Mutating a nanobody against an IS1595 family transposase

Target, an IS1595 family transposase or one domain of it: MQSPALFHALLDYLEAHNTLPIDIQRFVDRWHRLRPHDAFPCPVCYLVGEEQPLAALPAQGDFEPFKCPGCQTQFDIPIDE

Starting nanobody, numbered sequentially along the chain: QVQLVESGGGLVQAGGSLRLSCAASGFTVSTASMYWYRQAPGKEREWVAAIYKVLDIKEYADSVKGRFTISRDNAKNTVYLQMNSLKPEDTAVYYCYVKIGGRYWGQGTQVTVSA

Modelled complex:
């Protein structure tokens, strides 16, 4: 994954939901263990002890949505260059 | 008015180092996630590094990880890209980028790495 937009949106979500810095760092550590073809982990599920891959959905207007099949949280990523 | 001005590019031999600067005005760098991109001739612009406002978490493209370091100096309102162990394939125009309501790019600074 070479685009920072998804990770940015996930971090903003965690900060906006008052996630403790230590838990944000736990998710960051998980993110840093990703290999080139790994699915992206849902931060909401990860922080409650579950591994759920985010699913990319077809682009909608100016956004590329990612959705967790486990907790149903959706993250809308702007299609910006 | 948001403005980004890159500097520090130049010609360097393979294995060398450069430090790029992105001086920002019209906003405070500590309140934003900031990015470096690059574009080589005939190629599409590609992401290189990010420093996120959340905990100053840093991310790098696989091709530069371990060689490049992004940082910021809030007192100077400036973001840096330290580039070490440079390779000819790092040759590109490097751009600083921020999205804060609008999308803002610097004018770019040329980095050329000779064999």

All structures and binding effects described here were computed, and none was measured.

The first mutant carried Ile57→Val in the nanobody's CDR2, where isoleucine had packed against the target's Phe7, Leu11 and Val28. The predicted effect was positive, and this became the working design. Valine kept all three contacts. Elsewhere, the backbones of nanobody Lys58 and Asp62 gained hydrogen bonds to target His32 and Gln2, while nanobody Tyr52 lost one to the backbone of target Pro4. The shorter side chain may have let the surfaces settle together differently.

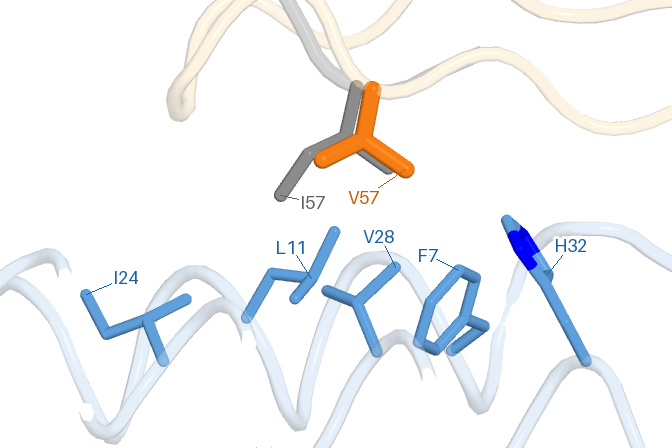
Ile57→Val near target Phe7, Leu11 and Val28, with the old side chain gray, the new one orange and target residues blue. Throughout, dashed lines are the polar contacts of just the one model drawn; the text goes by what most predictions agree on, which may be fewer bonds.

Tyr52→Ile replaced a CDR2 ring that lay against Phe7, His8 and Leu11 on a target helix. Computed binding went down sharply, and no reliable bound arrangement emerged. Isoleucine is hydrophobic, but probably cannot cover the same surface as a flat ring.

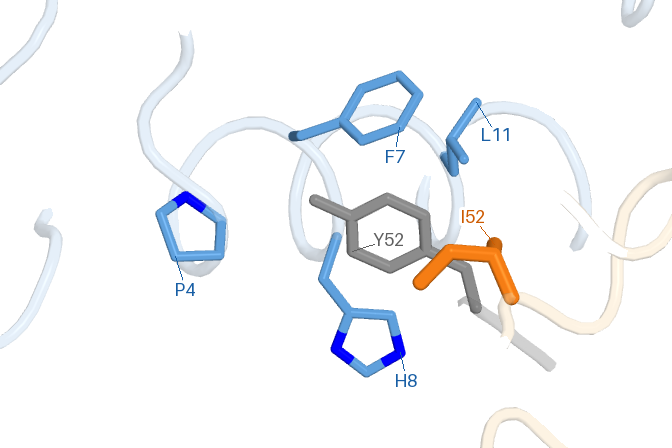
Tyr52→Ile with target Pro4, Phe7, His8 and Leu11.

Tyr52→Asp was paired with Tyr35→Phe in CDR1, where the tyrosine touched target Pro4 and hydrogen-bonded to target His8. The predicted effect was strongly negative, leaving the nanobody's placement uncertain. A short, charged aspartate would be poorly suited to the largely nonpolar patch under Tyr52, though the two mutations could not be judged separately.

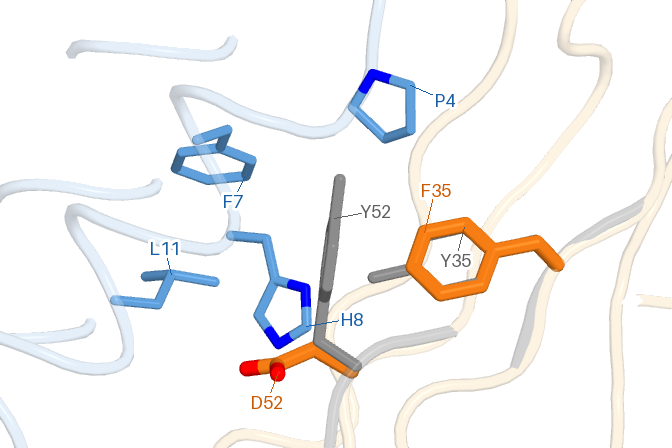
Tyr52→Asp and Tyr35→Phe, overlaid on the working design's pose near target Pro4, Phe7, His8 and Leu11.

Another mutant combined Tyr35→Phe with Tyr52→Trp, altering the same two contacts with the target helix. This pair was predicted to diminish binding greatly and gave no trustworthy complex. Tryptophan is aromatic too, but its double ring may have been too large for the site.

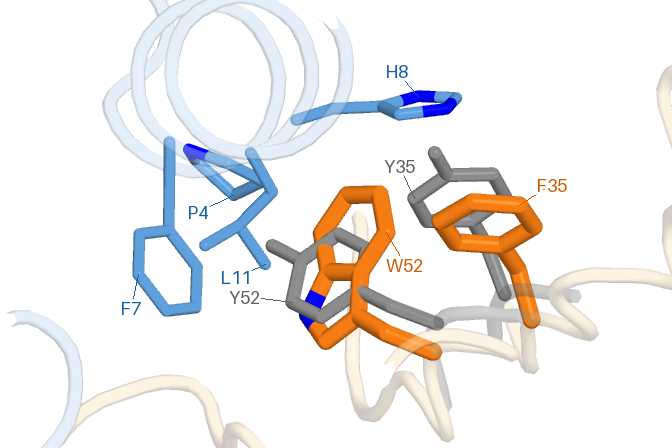
Tyr52→Trp and Tyr35→Phe beside target Pro4, Phe7, His8 and Leu11.

Lys53→Phe changed a CDR2 residue that only grazed the target's Asp12 and Glu15. Computed binding fell steeply, and the nanobody could not be placed with confidence. Opposite charges attract without close contact, so the lysine may have contributed more than its light touch suggested.

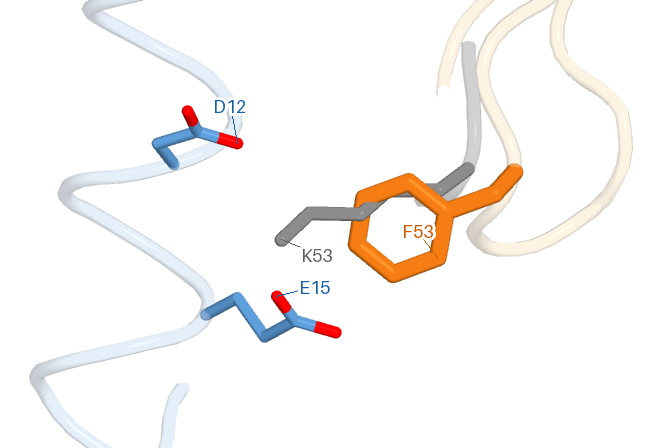
Lys53→Phe, overlaid on the working design's pose near target Asp12 and Glu15.

In CDR3, Arg103→Lys altered a residue that packed against target Asp80 and formed salt bridges with it and Glu81. The mutation was predicted to boost binding and joined Val57 in the working design. Lysine kept only the Asp80 salt bridge. Its positive charge still suited the target's acidic tail, but the contacts did not explain the gain.

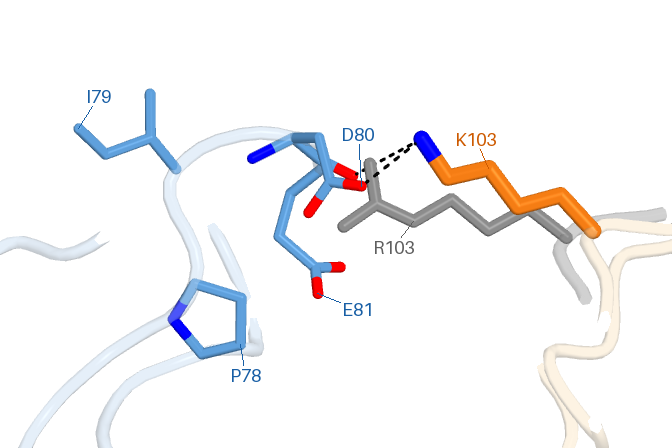
Arg103→Lys beside target Pro78, Ile79, Asp80 and Glu81.

Tyr52→Lys and Val54→Ala came together in CDR2. In the working design, Tyr52 again hydrogen-bonded to the backbone of target Pro4 alongside its usual packing, and Val54 rested on target Leu11, Glu15 and Ile24. The predicted effect was severely negative, with no dependable model of the complex. Trading a ring for a charge while shrinking its neighbor probably removed too much hydrophobic packing.

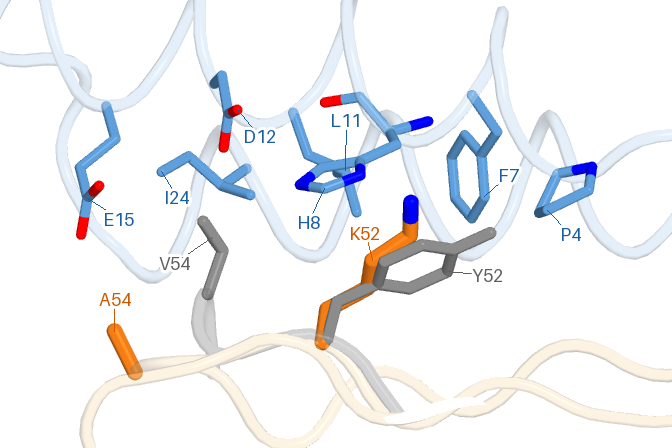
Tyr52→Lys and Val54→Ala, overlaid on the working design's pose near target Phe7, His8, Leu11, Glu15 and Ile24.

Tyr52→Phe removed the hydroxyl from the ring on the target helix, while Lys53→Ser shortened the residue near target Asp12 and Glu15. Computed binding went down. Phenylalanine still packed against target Pro4, Phe7, His8 and Leu11, but without the hydrogen bond, and serine made no lasting contact. Nanobody Lys58, Glu59 and Asp62 also lost hydrogen bonds, though Glu59 found a new one. The ring appeared to preserve the packing, and the missing hydroxyl, the missing charge or both could account for the decline.

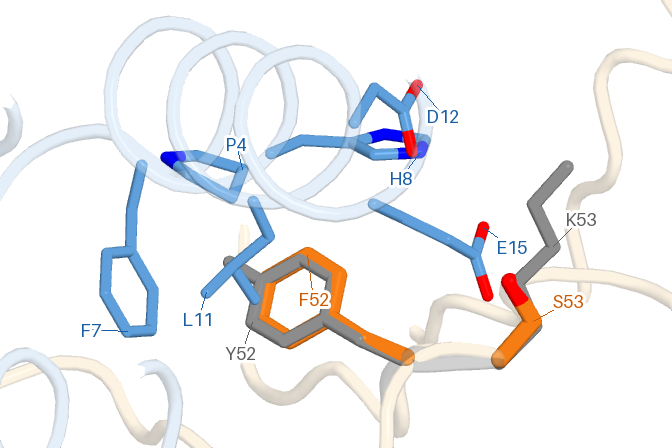
Tyr52→Phe and Lys53→Ser with target Pro4, Phe7, His8, Leu11, Asp12 and Glu15.

Lys53→Arg, at that same lightly touching position, was combined with Asp56→Ser, at a CDR2 position with no persistent target contact. The predicted effect was positive, and both entered the working design. Arginine formed salt bridges with target Asp12 and Glu15, while serine stayed out of contact. Those bridges may have helped, as may the removal of a negative charge near an acidic surface, but neither mutation was tested alone.

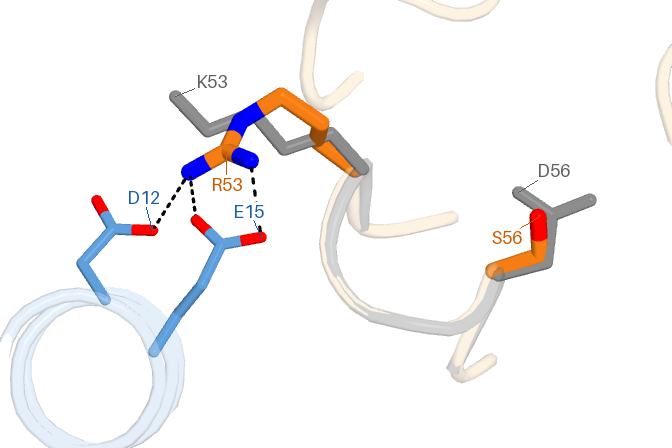
Lys53→Arg and Asp56→Ser with target Asp12 and Glu15.

Tyr52→Ile was then tried in this updated background, where the tyrosine contacted target Pro4, Phe7, His8 and Leu11. Once again computed binding dropped heavily, and no convincing pose was found. The new salt bridges next door apparently could not make up for the ring.

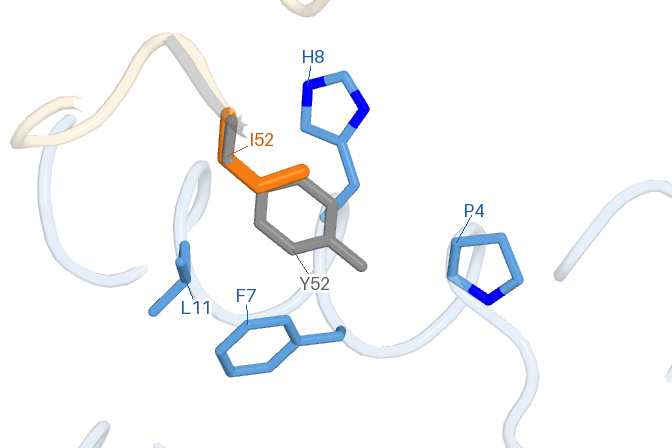
Tyr52→Ile among target Pro4, Phe7, His8 and Leu11.

Glu59→Leu replaced a CDR2 residue that leaned on target Phe7 and hydrogen-bonded to target Trp31. Predicted binding was essentially unchanged, so the working design kept glutamate. Leucine retained the Phe7 contact without the hydrogen bond, and a few packing contacts elsewhere disappeared. That bond seemed dispensable, or else offset by leucine's greater hydrophobicity.

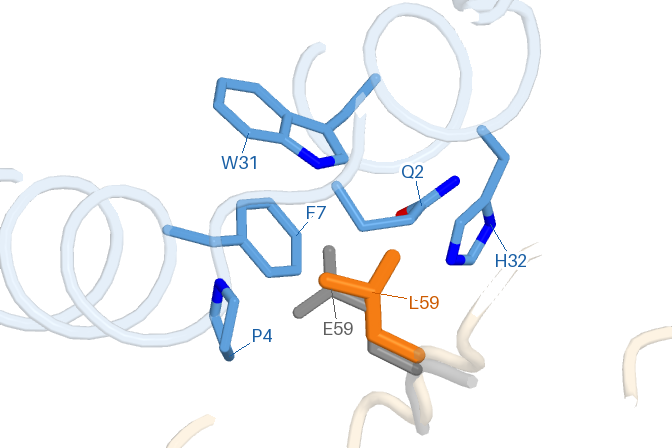
Glu59→Leu near target Phe7, Trp31 and His32.

Tyr35→Phe and Tyr52→Arg changed the two tyrosines that shared target Pro4 and His8. Together they were predicted to diminish binding drastically, and the model offered no credible complex. Arginine has a flat end group, but its charge and flexibility probably made it a poor substitute for a ring against target Phe7 and Leu11.

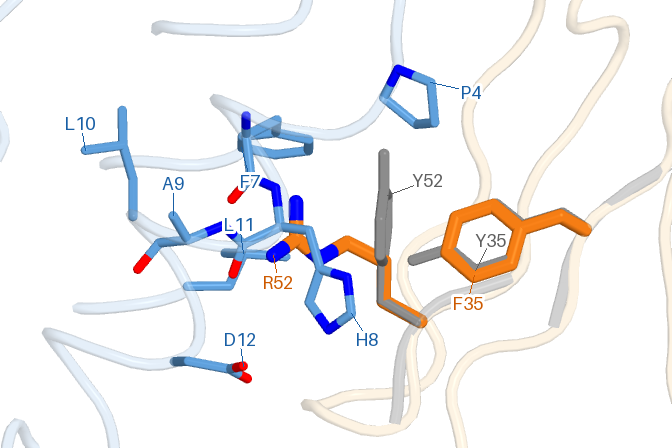
Tyr52→Arg and Tyr35→Phe, overlaid on the working design's pose near target Pro4, Phe7, His8 and Leu11.

Tyr52→Ile, at the ring covering the target's first helix, was next joined by Leu55→Ser, where the CDR2 leucine touched target Pro21 and Ile24. Computed binding went far down, with no well-defined pose. Isoleucine alone had already had that effect, so this mutant said little about serine at position 55.

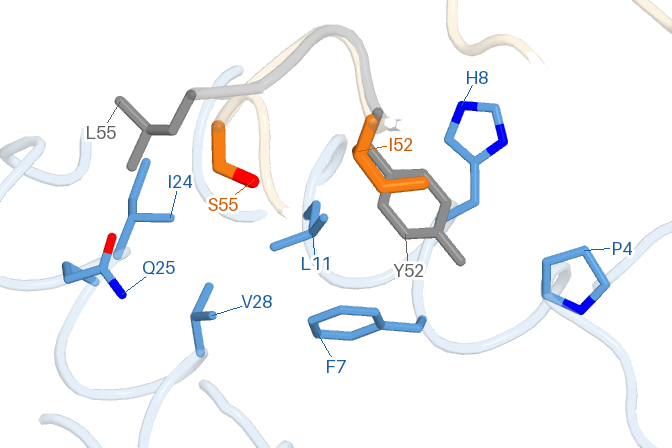
Tyr52→Ile and Leu55→Ser, overlaid on the working design's pose near target Phe7, His8, Leu11 and Ile24.

Val54→Ile added one methyl group to the side chain nestled among target Leu11, Glu15 and Ile24. The predicted effect was strongly negative. Isoleucine touched the same three residues, and nanobody Leu55 even gained a contact with target Gln25. The contacts did not explain the loss, although a tight fit around valine is one possibility.

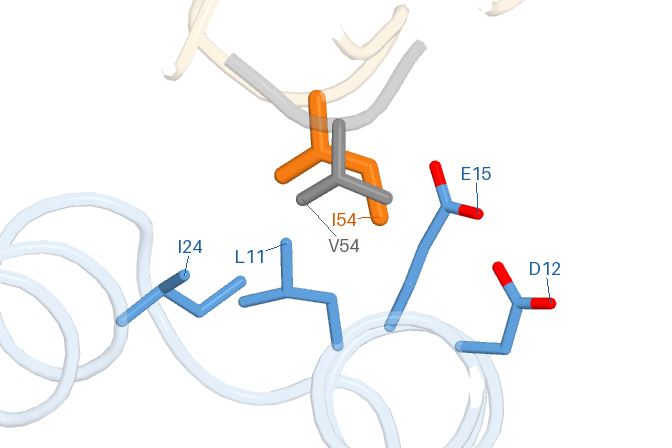
Val54→Ile with target Leu11, Asp12, Glu15 and Ile24.

Tyr52→Trp and Val57→Tyr enlarged two side chains that both packed against target Phe7 and Leu11, with the valine also reaching target Val28. Computed binding plunged, and the binding geometry was left uncertain. Two larger residues on one patch may have crowded each other, consistent with the earlier preference for a smaller residue at 57.

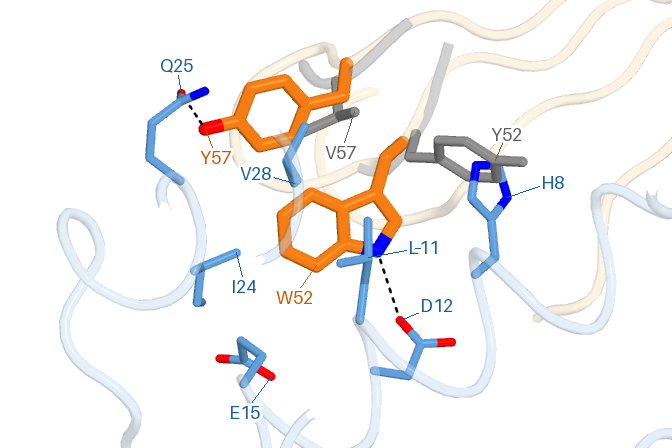
Tyr52→Trp and Val57→Tyr near target His8, Leu11, Ile24 and Val28.

Tyr35→Phe was combined with Arg53→Lys, changing the residue hydrogen-bonded to target His8 and the one salt-bridged to target Asp12 and Glu15. The pair was predicted to boost binding and was adopted, alongside Ser56, Val57 and Lys103. Phenylalanine packed against target Pro4 and His8, while lysine again only brushed the acidic pair. Nanobody Glu59 gained a hydrogen bond to target His32, and Tyr52 and Lys58 each lost one. Better ring packing may have outweighed the lost polar contacts, though neither mutation was isolated. The result also suggested that the earlier losses involving Phe35 came mainly from replacing Tyr52.

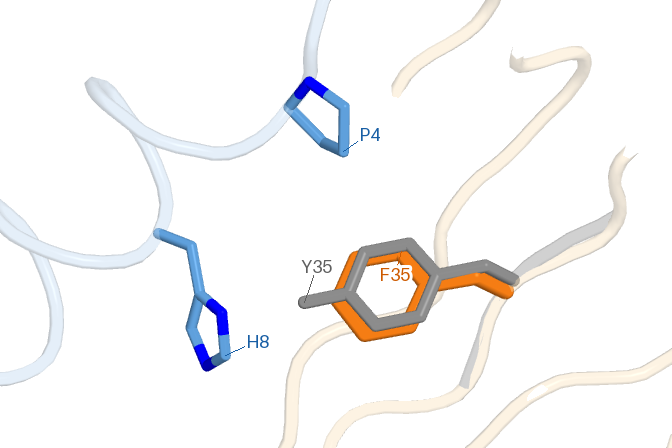
Tyr35→Phe beside target Pro4 and His8.

Phe35→Leu removed the ring on target Pro4 and His8, and Glu59→Met replaced the residue touching target Phe7 and hydrogen-bonding to His32. The predicted effect was large and negative. Leucine scarcely reached Pro4, methionine packed against target Phe7 and Trp31, and nanobody Asp62 lost its hold on target Gln2. Since position 59 had tolerated leucine, the lost ring was the likelier cause, but methionine could not be ruled out.

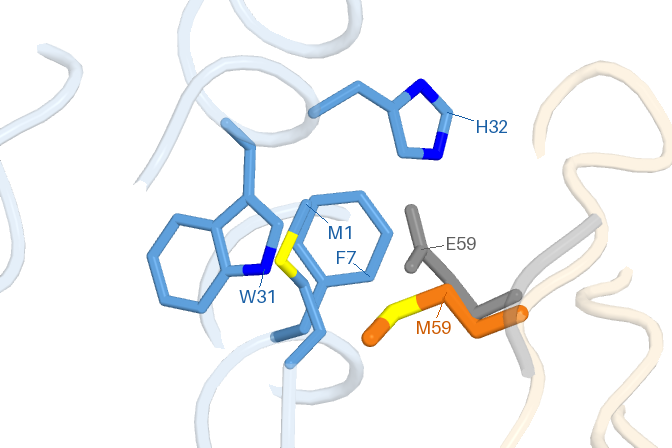
Glu59→Met with target Met1, Phe7, Trp31 and His32.

Lys53→Trp and Val54→Tyr put aromatic residues where lysine had skimmed target Asp12 and Glu15 and valine had packed against target Leu11, Glu15 and Ile24. This mutant was predicted to diminish binding greatly and yielded no reliable pose. Either mutation might have sufficed, given the earlier results for a ring at 53 and extra bulk at 54.

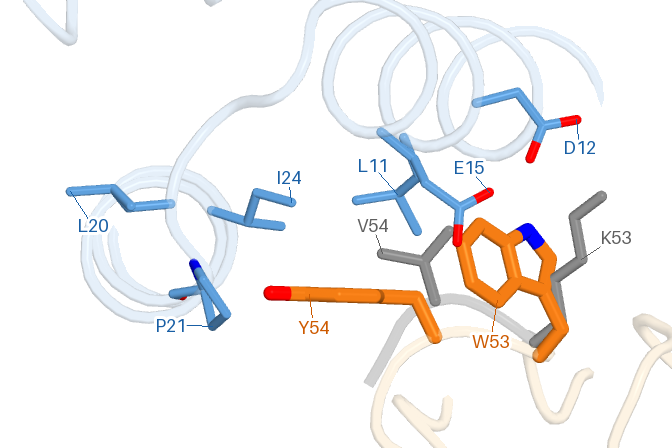
Lys53→Trp and Val54→Tyr, overlaid on the working design's pose near target Leu11, Asp12, Glu15 and Ile24.

Lys53→Ser was tested alone, again at the edge of target Asp12 and Glu15. Computed binding went down sharply. Serine had no stable contact, the nanobody shifted on the target, and its Leu55 lost touch with target Gln25. With both small and bulky neutral residues faring poorly here, positive charge seemed to be what mattered.

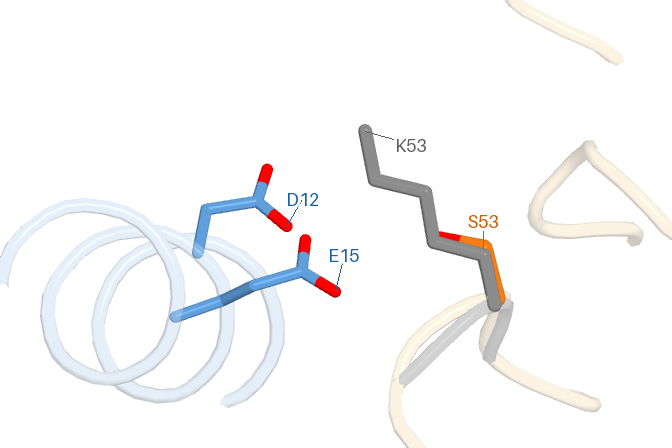
Lys53→Ser near target Asp12 and Glu15.

The best design overall carried Tyr35→Phe, Asp56→Ser, Ile57→Val and Arg103→Lys, with position 53 back at lysine. Its interface was modelled with confidence, and its predicted binding was far better than that of the starting nanobody.

Final sequence: QVQLVESGGGLVQAGGSLRLSCAASGFTVSTASMFWYRQAPGKEREWVAAIYKVLSVKEYADSVKGRFTISRDNAKNTVYLQMNSLKPEDTAVYYCYVKIGGKYWGQGTQVTVSA

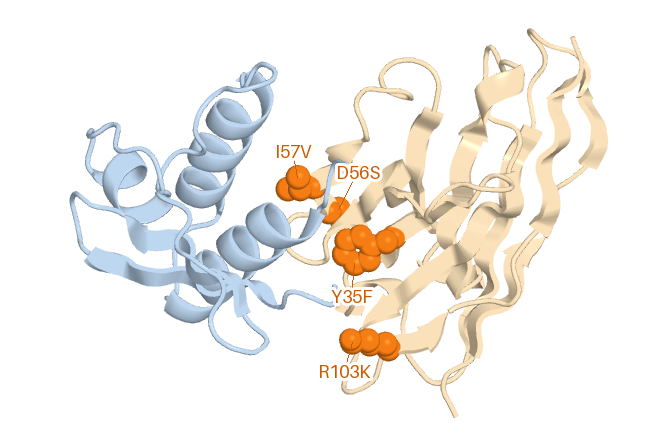
The whole final complex, with the target pale blue, the nanobody pale orange and side chains that differ from the start as orange spheres.

For this target, the predictions favored rings of moderate size against the helix bearing Pro4, Phe7, His8 and Leu11, supplied by nanobody Tyr52 and Phe35. No mutant replacing Tyr52 improved predicted binding, and only phenylalanine preserved a confident pose. Compact valines were preferred at nanobody positions 54 and 57, facing the hydrophobic surface formed by target Phe7, Leu11, Ile24 and Val28, with nanobody Leu55 alongside. Nanobody Ser33, Trp47 and Asp62 added contacts near the target's N-terminus but were never varied.

The predictions also favored positive charge opposite the target's acidic patches: lysine or arginine at nanobody position 53 near Asp12 and Glu15, and lysine at 103 against Asp80, with nanobody Lys99 pairing with target Glu81. Position 59 accepted glutamate or leucine, and several hydrogen bonds appeared expendable. The changes to avoid, by these predictions, were losing the ring at 52 and probably at 35, enlarging the residues at 52, 54 or 57, and neutralizing position 53, however slight its contact looked.